# Shaping a minibinder for a GreA/GreB family protein

The target is a transcription elongation factor GreA/GreB C-terminal domain-containing protein from Actinomycetes, possibly a single domain of it: MAEPANLDASEKQRVKDALKAHISAQVGASDQAASSEQSGAELDQDASHSVDDLSQSDAAGELHELLEAAEDKQRADLAAIDDLDFGPKDVVEPGAVVAFGGDHYVFGVVADAFECDGVSYEGISADSPVGQVIDGMRAGESFTFNERTHRLDLVC

The starting design is a 67-residue minibinder: SDLEVLKKIFENSISPKEELKIFKEKVKKGEFSERLKRIIKFLEKASGGPFSAYNLQLLYYSVKRLN

Folding the sequences together gives this model.
């Protein structure tokens, strides 16, 4: 094929399912990280000098707030994935599959590479700089990012 | 600041893969505070491997909320 193949609704649903599985696995790893941090913070307190105790206490509080914010974001992302409409798209919007630069992306959520049907995808959020540039574009249109011109080879 | 370094990473990256690449370069160059470096190392350990682009986005989101 001279251009990236369109995906039908069944193929797009499989991409959605693969994305959900991928993100859910990452959430499980993050929950384990939070438990390990509590243990690590307790160890640091046992071994610290008085100045180090205060510094470690401040760092532990900052880490706790960061982890709470991350957990809120993860919960929101998982809910947002369920609500994404992966029906066929003519324009870049949440739920679209897009291709540029020889790579495939799901639009609407950030994700590291995952595979579906032998194709590797990443997730791009609409709020990202590149996401804001391509939002609303159609296949065949070009955009500029960091002074390089790219063509949107697929929107479906 | 840590926030400014993170902002530049996302502003200059076309993909999550590129975001992560530039992030790792900046960690190696020592461009982040000692506090953030400890958090980054913790998250790498928890992932059982290299820091992910999703974790990088979570880190950025969290740092933005706290500032």
């Amino acid at each position: 094929m001279a251009e990236p193949a369109n995906l039908d609704a069944s193929e797009k649903q499989r991409v959605k399912d693969a994305l959900k599985a991928h993100i859910s696995a990452q959430v499980g790893a993050s929950d384990q990280a939070a438990s390990s941090e509590q243990s690590g913070a307790e160890l640091d307190q046992d071994a610290s000098h008085s100045v180090d105790d205060l510094s470690q206490s401040d760092a532990a509080g900052e880490l706790h707030e960061l982890l709470e914010a991350a957990e809120d974001k993860q919960r929101a992302d998982l809910a947002a994935i369920d609500d994404l409409d992966f029906g066929p798209k003519d324009v870049v919007e949440p739920g679209a599959v897009v291709a540029f630069g020889g790579d495939h992306y799901v639009f609407g959520v950030v994700a590291d590479a995952f595979e579906c049907d032998g194709v590797s995808y990443e997730g791009i959020s609409a709020d990202s700089p590149v996401g804001q540039v391509i939002d609303g574009m159609r296949a065949g249109e070009s955009f500029t990012f960091n002074e390089r011109t790219h063509r949107l080879d697929l929107v479906c | 600041s840590d926030l400014e370094v993170l902002k530049k990473i996302f502003e200059n990256s076309i993909s999550p893969k590129e975001e992560l690449k530039i992030f790792k370069e900046k960690v190696k160059k020592g461009e982040f505070s000692e506090r953030l470096k400890r958090i980054i190392k913790f998250l790498e350990k928890a992932s059982g491997g290299p820091f992910s682009a999703y974790n990088l986005q979570l880190l950025y989101y969290s740092v933005k909320r706290l500032n």

The site spans a helical face of the target, including Leu66, Ala70 and Asp77, and strands and loops bearing Phe100, Asp112, Glu122 and Phe145. However believable, all structures and binding effects here are computed, not measured.

Each candidate is compared with the template, the best design so far. Mutated residues belong to the binder, and their contact partners to the target.

## Candidate 1

Q: Ile14 nestles against target Phe100, Val130, Phe145 and His150, Ser15 touches Tyr105, and Ala53's backbone hydrogen-bonds to Asp112. What do Ile14→Leu, Ser15→Tyr and Ala53→His do?

A: They are predicted to diminish binding sharply. The binder cannot be placed reliably, so contacts offer no explanation.

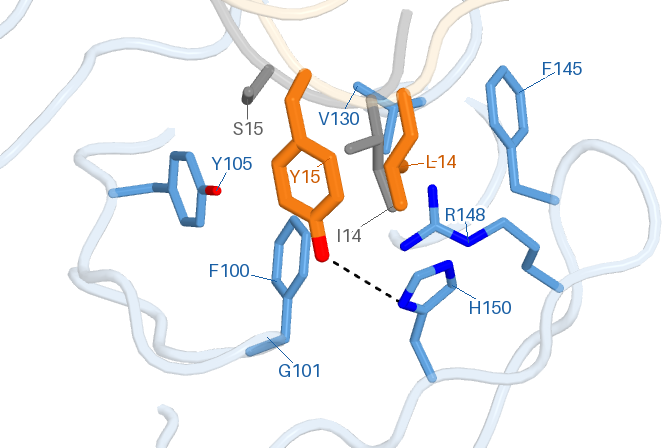
Ile14→Leu and Ser15→Tyr, with old side chains gray, new ones orange, and target residues, including Phe100, Tyr105 and Phe145, blue. Throughout, dashed lines are the polar contacts of just the one model drawn; the description keeps to bonds found in a majority of the models.

## Candidate 2

Q: Asn12's backbone bonds to target Asn146, and Ala46 rests against Ala33. How do Asn12→Glu and Ala46→Phe fare?

A: The modelled interface improves, and both mutations enter the template. Glu12 only brushes Phe145 and Asn146, Phe46 grazes Ala29 and Ala33, and binder Ile14 loses Val130. These contacts leave the gain unexplained.

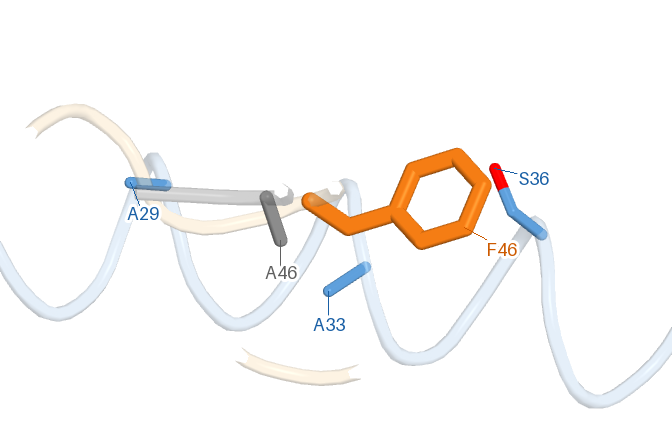
Ala46→Phe beside target Ala29, Ala33 and Ser36.

## Candidate 3

Q: Leu43 has no consistent partner, while Gln57 touches target Val110. What follows from Leu43→Tyr and Gln57→Asn?

A: The predicted effect is positive, and both are carried forward. Tyr43 lies against Leu66 and Ala70 and hydrogen-bonds to Leu66's backbone, while Asn57 keeps Val110. Tyrosine's longer reach may help, though neither mutation is tested alone.

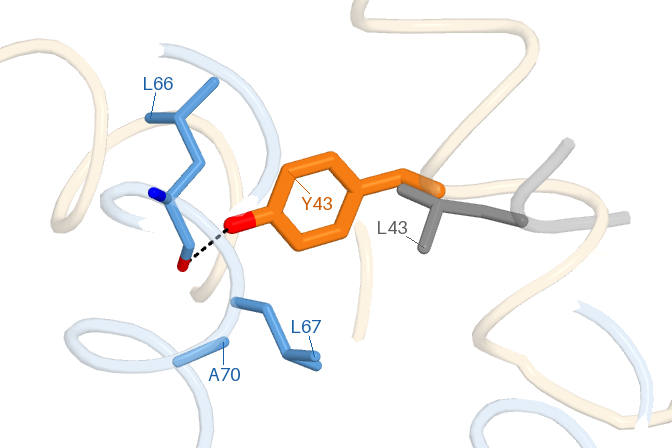
Leu43→Tyr with target Leu66, Leu67 and Ala70.

## Candidate 4

Q: Arg35 pairs with target Glu62. Tyr54 hydrogen-bonds to Asp77 amid Ile23, Gln26, Gln74 and Val110, and Leu58 meets Ala70, Lys73 and Gln74. What about Arg35→Lys, Tyr54→Lys and Leu58→Arg?

A: The modelled interface deteriorates severely. Lys35 keeps the salt bridge and Lys54 forms one with Asp77, but much of the ring's packing disappears, and Arg58 merely skims Gln74. Charge pairing seems a poor substitute for that close fit.

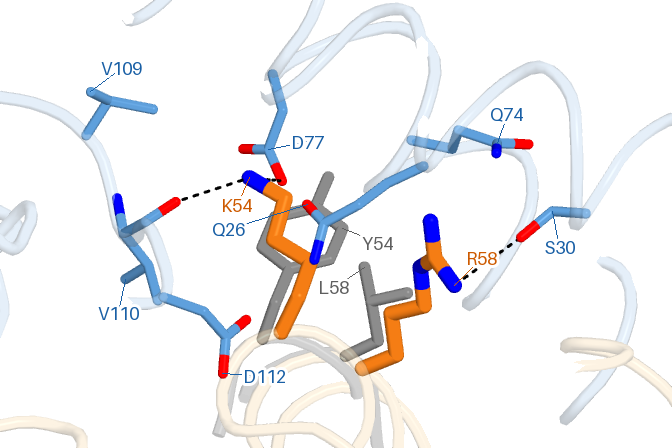
Tyr54→Lys and Leu58→Arg among target Gln26, Gln74, Asp77 and Val110.

## Candidate 5

Q: Tyr43 and Ser62 both touch target Leu66 and bond to its backbone, while Phe51 lacks a regular partner. What happens with Tyr43→Leu, Phe51→Ile and Ser62→Leu?

A: This combination is predicted to boost binding and becomes the template. Leu43 and Ile51 make no lasting contact, but Leu62 covers Leu66, Ala69 and Ala70. Burying that nonpolar patch plausibly outweighs losing the hydrogen bonds and some packing by binder Tyr54 and Leu58, though the mutations' contributions cannot be separated.

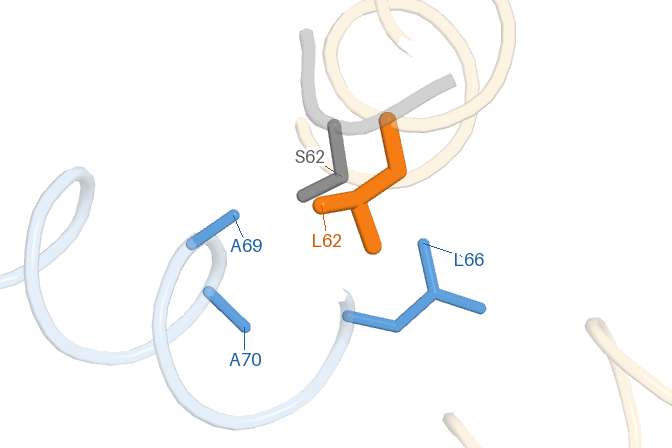
Ser62→Leu with target Leu66, Ala69 and Ala70.

## Candidate 6

Q: Phe10 leans on target Pro129, and Ile39 on Leu66. What is expected of Phe10→Val and Ile39→Thr?

A: The predicted effect is strongly negative. Val10 still reaches Pro129, but Thr39 scarcely meets Leu63 and Leu66, and binder Leu62 loses Ala70. Smaller side chains, one now polar, probably bury less hydrophobic surface.

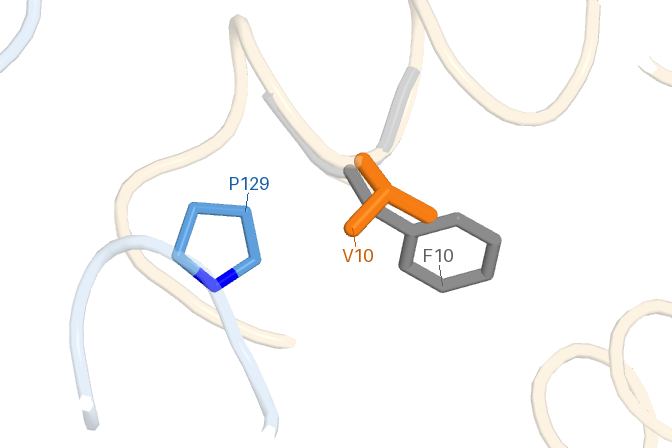
Phe10→Val beside target Pro129.

## Candidate 7

Q: Lys45 forms a salt bridge with target Glu37, and Gly48 grazes Ala33. How do Lys45→Leu and Gly48→Glu compare?

A: Predicted binding is about unchanged, and the template stays. Leu45 brushes target Leu43, Glu48 skims Ala29, Gln32 and Ala33, and binder Phe46 loses Ala34. The salt bridge appears dispensable, perhaps because water competes for the charges.

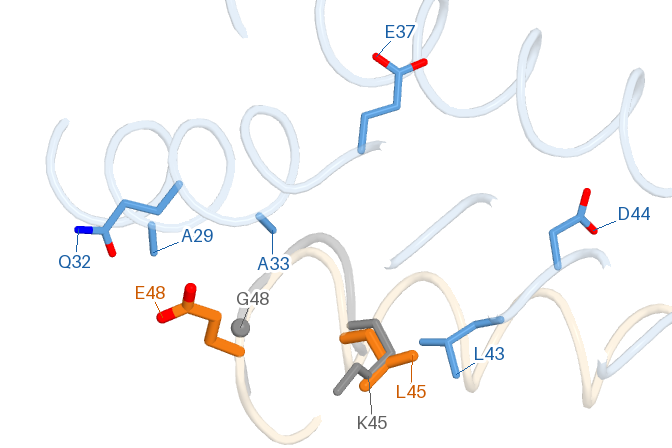
Lys45→Leu and Gly48→Glu near target Ala33, Glu37 and Leu43.

## Candidate 8

Q: Pro16 sits against target Glu122, while Arg38 has no stable partner. What do Pro16→Leu and Arg38→Ser bring?

A: The modelled interface deteriorates. Leu16 reaches Val110, Ala111 and Gly123, and its backbone bonds to Glu122 in place of binder Lys17's. Despite gains elsewhere, binder Phe10 and Ser15 lose their partners, suggesting that rigid proline positions this segment better.

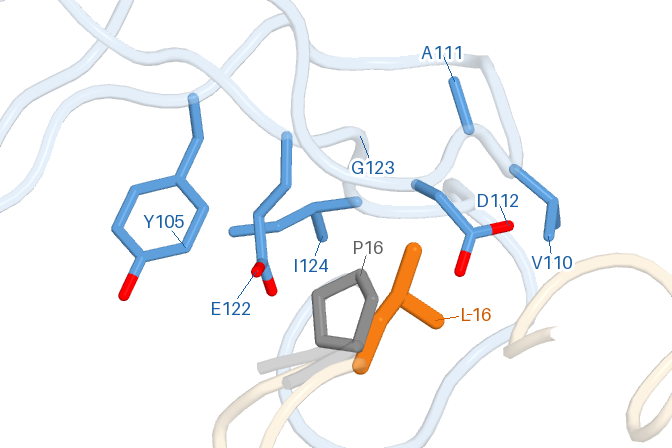
Pro16→Leu among target Val110, Ala111, Glu122 and Gly123.

## Candidate 9

Q: Arg38 lacks a regular partner, and Lys45 pairs with target Glu37. What results from Arg38→Asn and Lys45→Asn?

A: The predicted effect is roughly neutral, so neither is kept. Asn38 stays unengaged, and Asn45 only grazes Ala33 and Glu37. Again, the salt bridge seems to matter little.

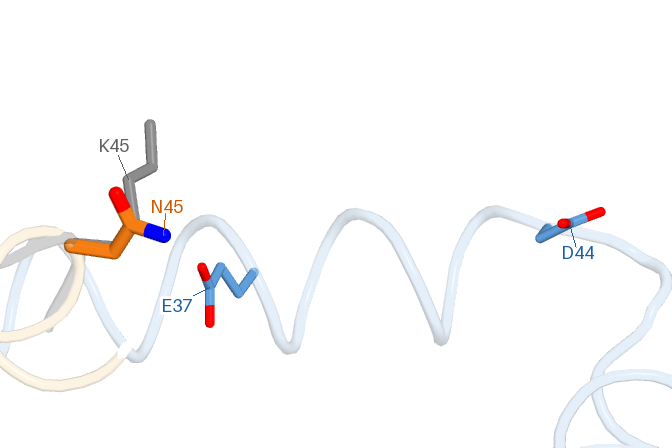
Lys45→Asn with target Glu37 and Asp44.

## Candidate 10

Q: Ile14 contacts target Phe100, Phe145 and His150, and Ala53's backbone bonds to Asp112. How do Ile14→Arg and Ala53→Lys fare?

A: They are predicted to diminish binding greatly. Arg14 lies along Arg148 and bonds through its backbone to His150, while neighbouring contacts rearrange. Lys53 keeps the Asp112 bond and adds contacts, including a salt bridge to Glu122. Losing nonpolar contact with the aromatic cluster may cost more than these additions repay.

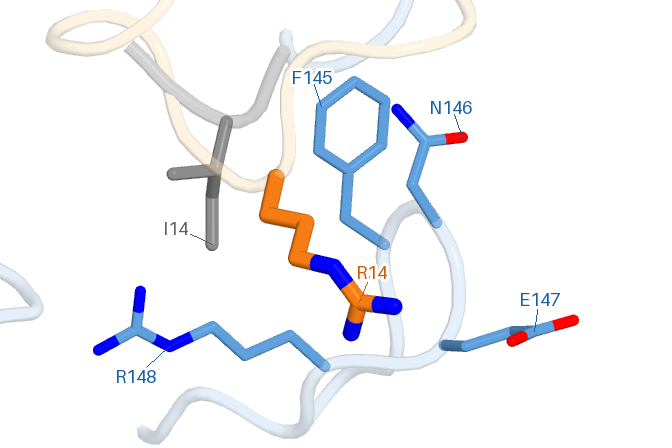
Ile14→Arg near target Phe145, Asn146 and Arg148, with the old binder laid onto the new pose.

## Candidate 11

Q: Ser47 skims target Ala29, Ser30 and Ala33, Ala53 bonds to Asp112, and Leu62 covers Leu66, Ala69 and Ala70. What about Ser47→Thr, Ala53→Tyr and Leu62→Asn?

A: The modelled interface deteriorates markedly. Thr47 has no settled contact, Tyr53 adds Val110, and Asn62 retains only Leu66. Binder Ile39, Phe42 and Phe46 also lose partners. A polar amide probably suits the nonpolar patch poorly, though the other mutations may contribute.

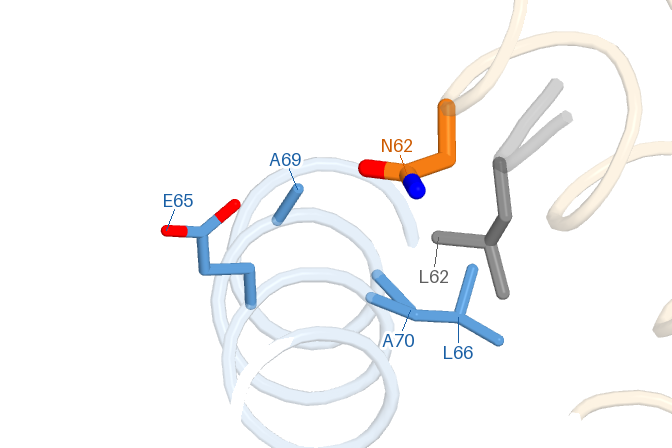
Leu62→Asn beside target Leu66, Ala69 and Ala70.

## Candidate 12

Q: Ile14 meets target Phe100, Phe145 and His150, while Leu62 spans Leu66, Ala69 and Ala70. What follows from Ile14→Phe and Leu62→Ile?

A: A large negative effect is predicted. Phe14 loses His150, and Ile62 loses the alanines. Both positions remain hydrophobic, so shape likely matters at one or both.

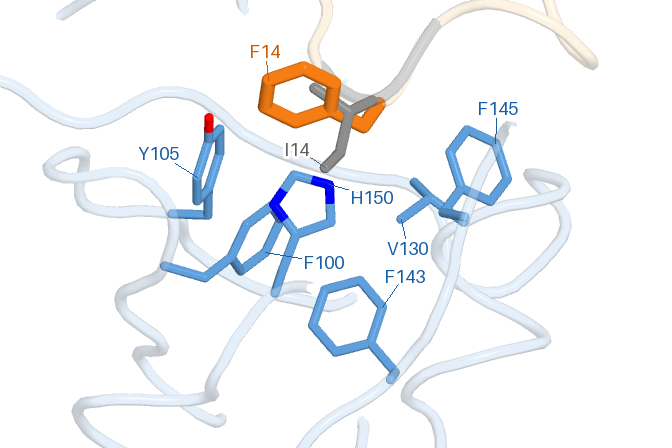
Ile14→Phe among target Phe100, Phe145 and His150.

## Candidate 13

Q: Pro16 touches target Glu122. Tyr54 lies against Gln26, Gln74 and Asp77, hydrogen-bonding to Asp77 and, through its backbone, Asp112. What do Pro16→Tyr and Tyr54→Asn do?

A: Together they are predicted to diminish binding steeply. Tyr16 meets Val110 and Gly123 and bonds to Glu122 and Ser125, but binder Phe10 and Ser15 lose their partners. Asn54 engages only Val110, and is probably too short to replace tyrosine.

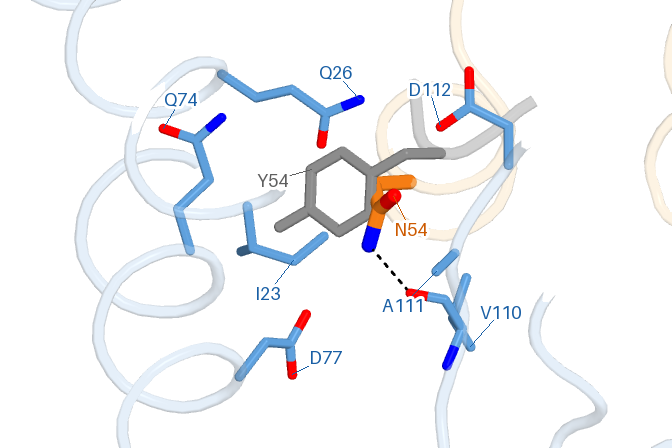
Tyr54→Asn with target Gln26, Asp77, Val110 and Asp112.

## Candidate 14

Q: Glu12's backbone bonds to target Asn146, and Pro16 rests on Glu122. What is expected of Glu12→Thr and Pro16→Leu?

A: The predicted effect is negative. Thr12 preserves the bond, while Leu16 repeats the rearrangement of candidate 8. The same result with a different companion mutation points to Leu16 as the likely cause.

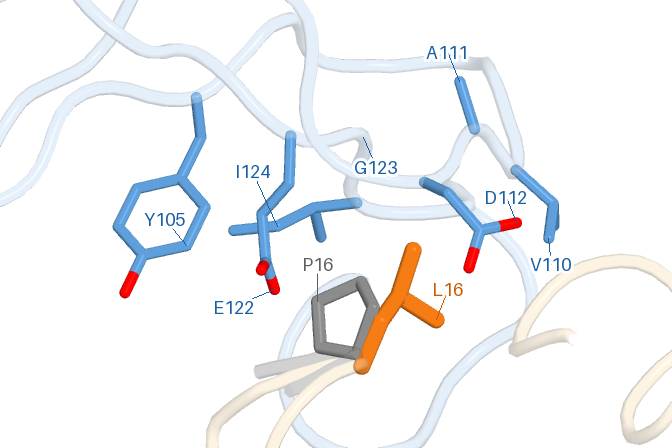
Pro16→Leu near target Tyr105, Val110 and Glu122.

## Candidate 15

Q: Glu11 brushes target Pro129 and Phe145, and Ala53's backbone bonds to Asp112. How do Glu11→Arg and Ala53→Leu compare?

A: The modelled interface deteriorates greatly. Arg11's backbone bonds to Asn146, Leu53 adds packing against Asp112, and binder Lys17 trades its Glu122 bond for a salt bridge to Asp103. These contacts do not readily explain the loss. Every enlargement of Ala53 fares badly, hinting at limited room, but each accompanies other mutations.

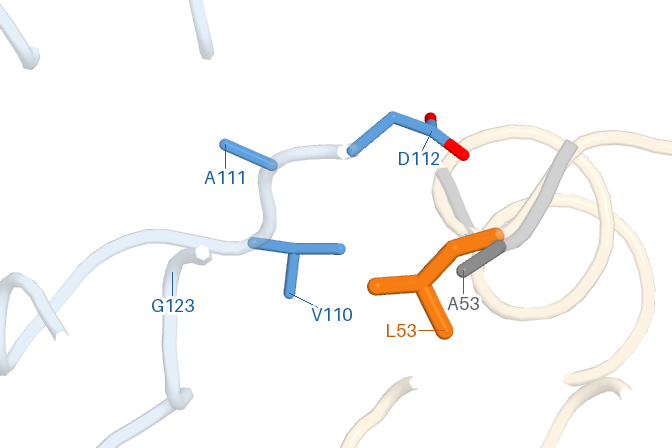
Ala53→Leu beside target Val110, Ala111 and Asp112.

## Candidate 16

Q: Ser47 grazes target Ala29, Ser30 and Ala33, Leu58 touches Ala70 and Lys73, and Leu62 covers Leu66, Ala69 and Ala70. What happens with Ser47→Asp, Leu58→Pro and Leu62→Phe?

A: The predicted effect is strongly negative. The binder shifts, with Asp47 unengaged, Pro58 keeping its partners, and Phe62 meeting target Glu62 and Leu66 but missing the alanines. Proline may strain the helix, and phenylalanine may be too bulky for the patch.

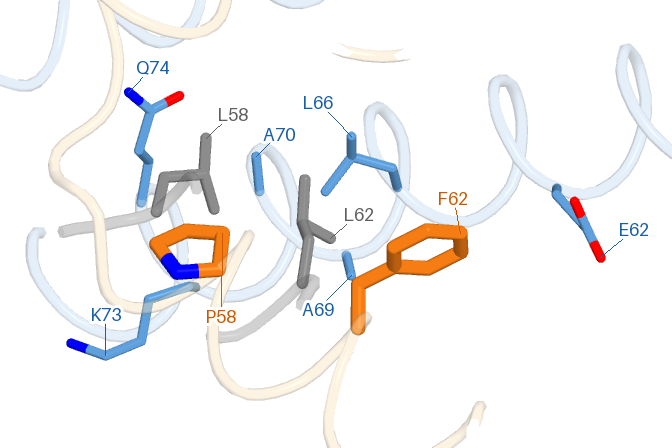
Leu62→Phe and Leu58→Pro with target Glu62, Leu66, Ala70 and Lys73.

## What the target wants

Candidate 5 is the best overall, with a far better modelled interface than the start. It carries Asn12→Glu, Ala46→Phe, Phe51→Ile, Gln57→Asn and Ser62→Leu, with Leu43 restored.

Its sequence is: SDLEVLKKIFEESISPKEELKIFKEKVKKGEFSERLKRIIKFLEKFSGGPISAYNLNLLYYLVKRLN

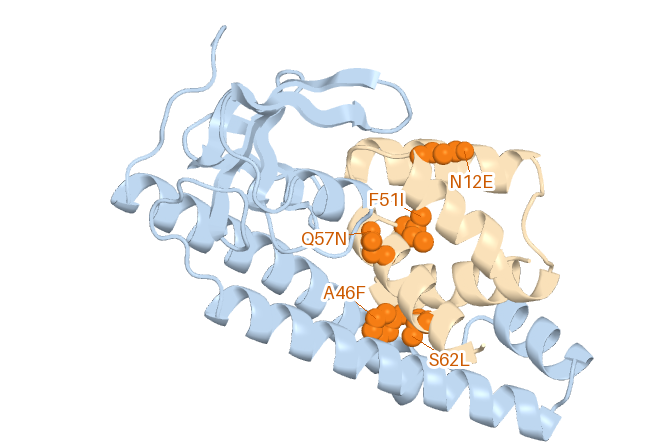
The final complex, with the target pale blue, the binder pale orange, and side chains that differ from the start as orange spheres.

On the target's helical face, the predictions favor well-fitted hydrophobic side chains: binder Leu62 over Leu66, Ala69 and Ala70, flanked by binder Ile39, Phe42 and Leu58. In this confidently modelled complex, binder Phe46 also packs broadly, reaching Ser30, Ala34, Leu67, Ala70, Glu71 and Gln74. Position 54 favors tyrosine, which combines ring packing with a hydrogen bond to target Asp77.

Along the strands and loops, they favor binder Ile14 against the aromatic cluster, Pro16 beside target Glu122, and probably a small residue at 53, whose backbone bonds to target Asp112. Binder positions 38, 45 and 48 appear tolerant.

The predictions discourage polar or reshaped replacements at the hydrophobic anchors, larger residues at 16 or 53, and proline at 58, although these lessons rest on combined mutations. Added salt bridges do not rescue predicted binding where close packing is lost.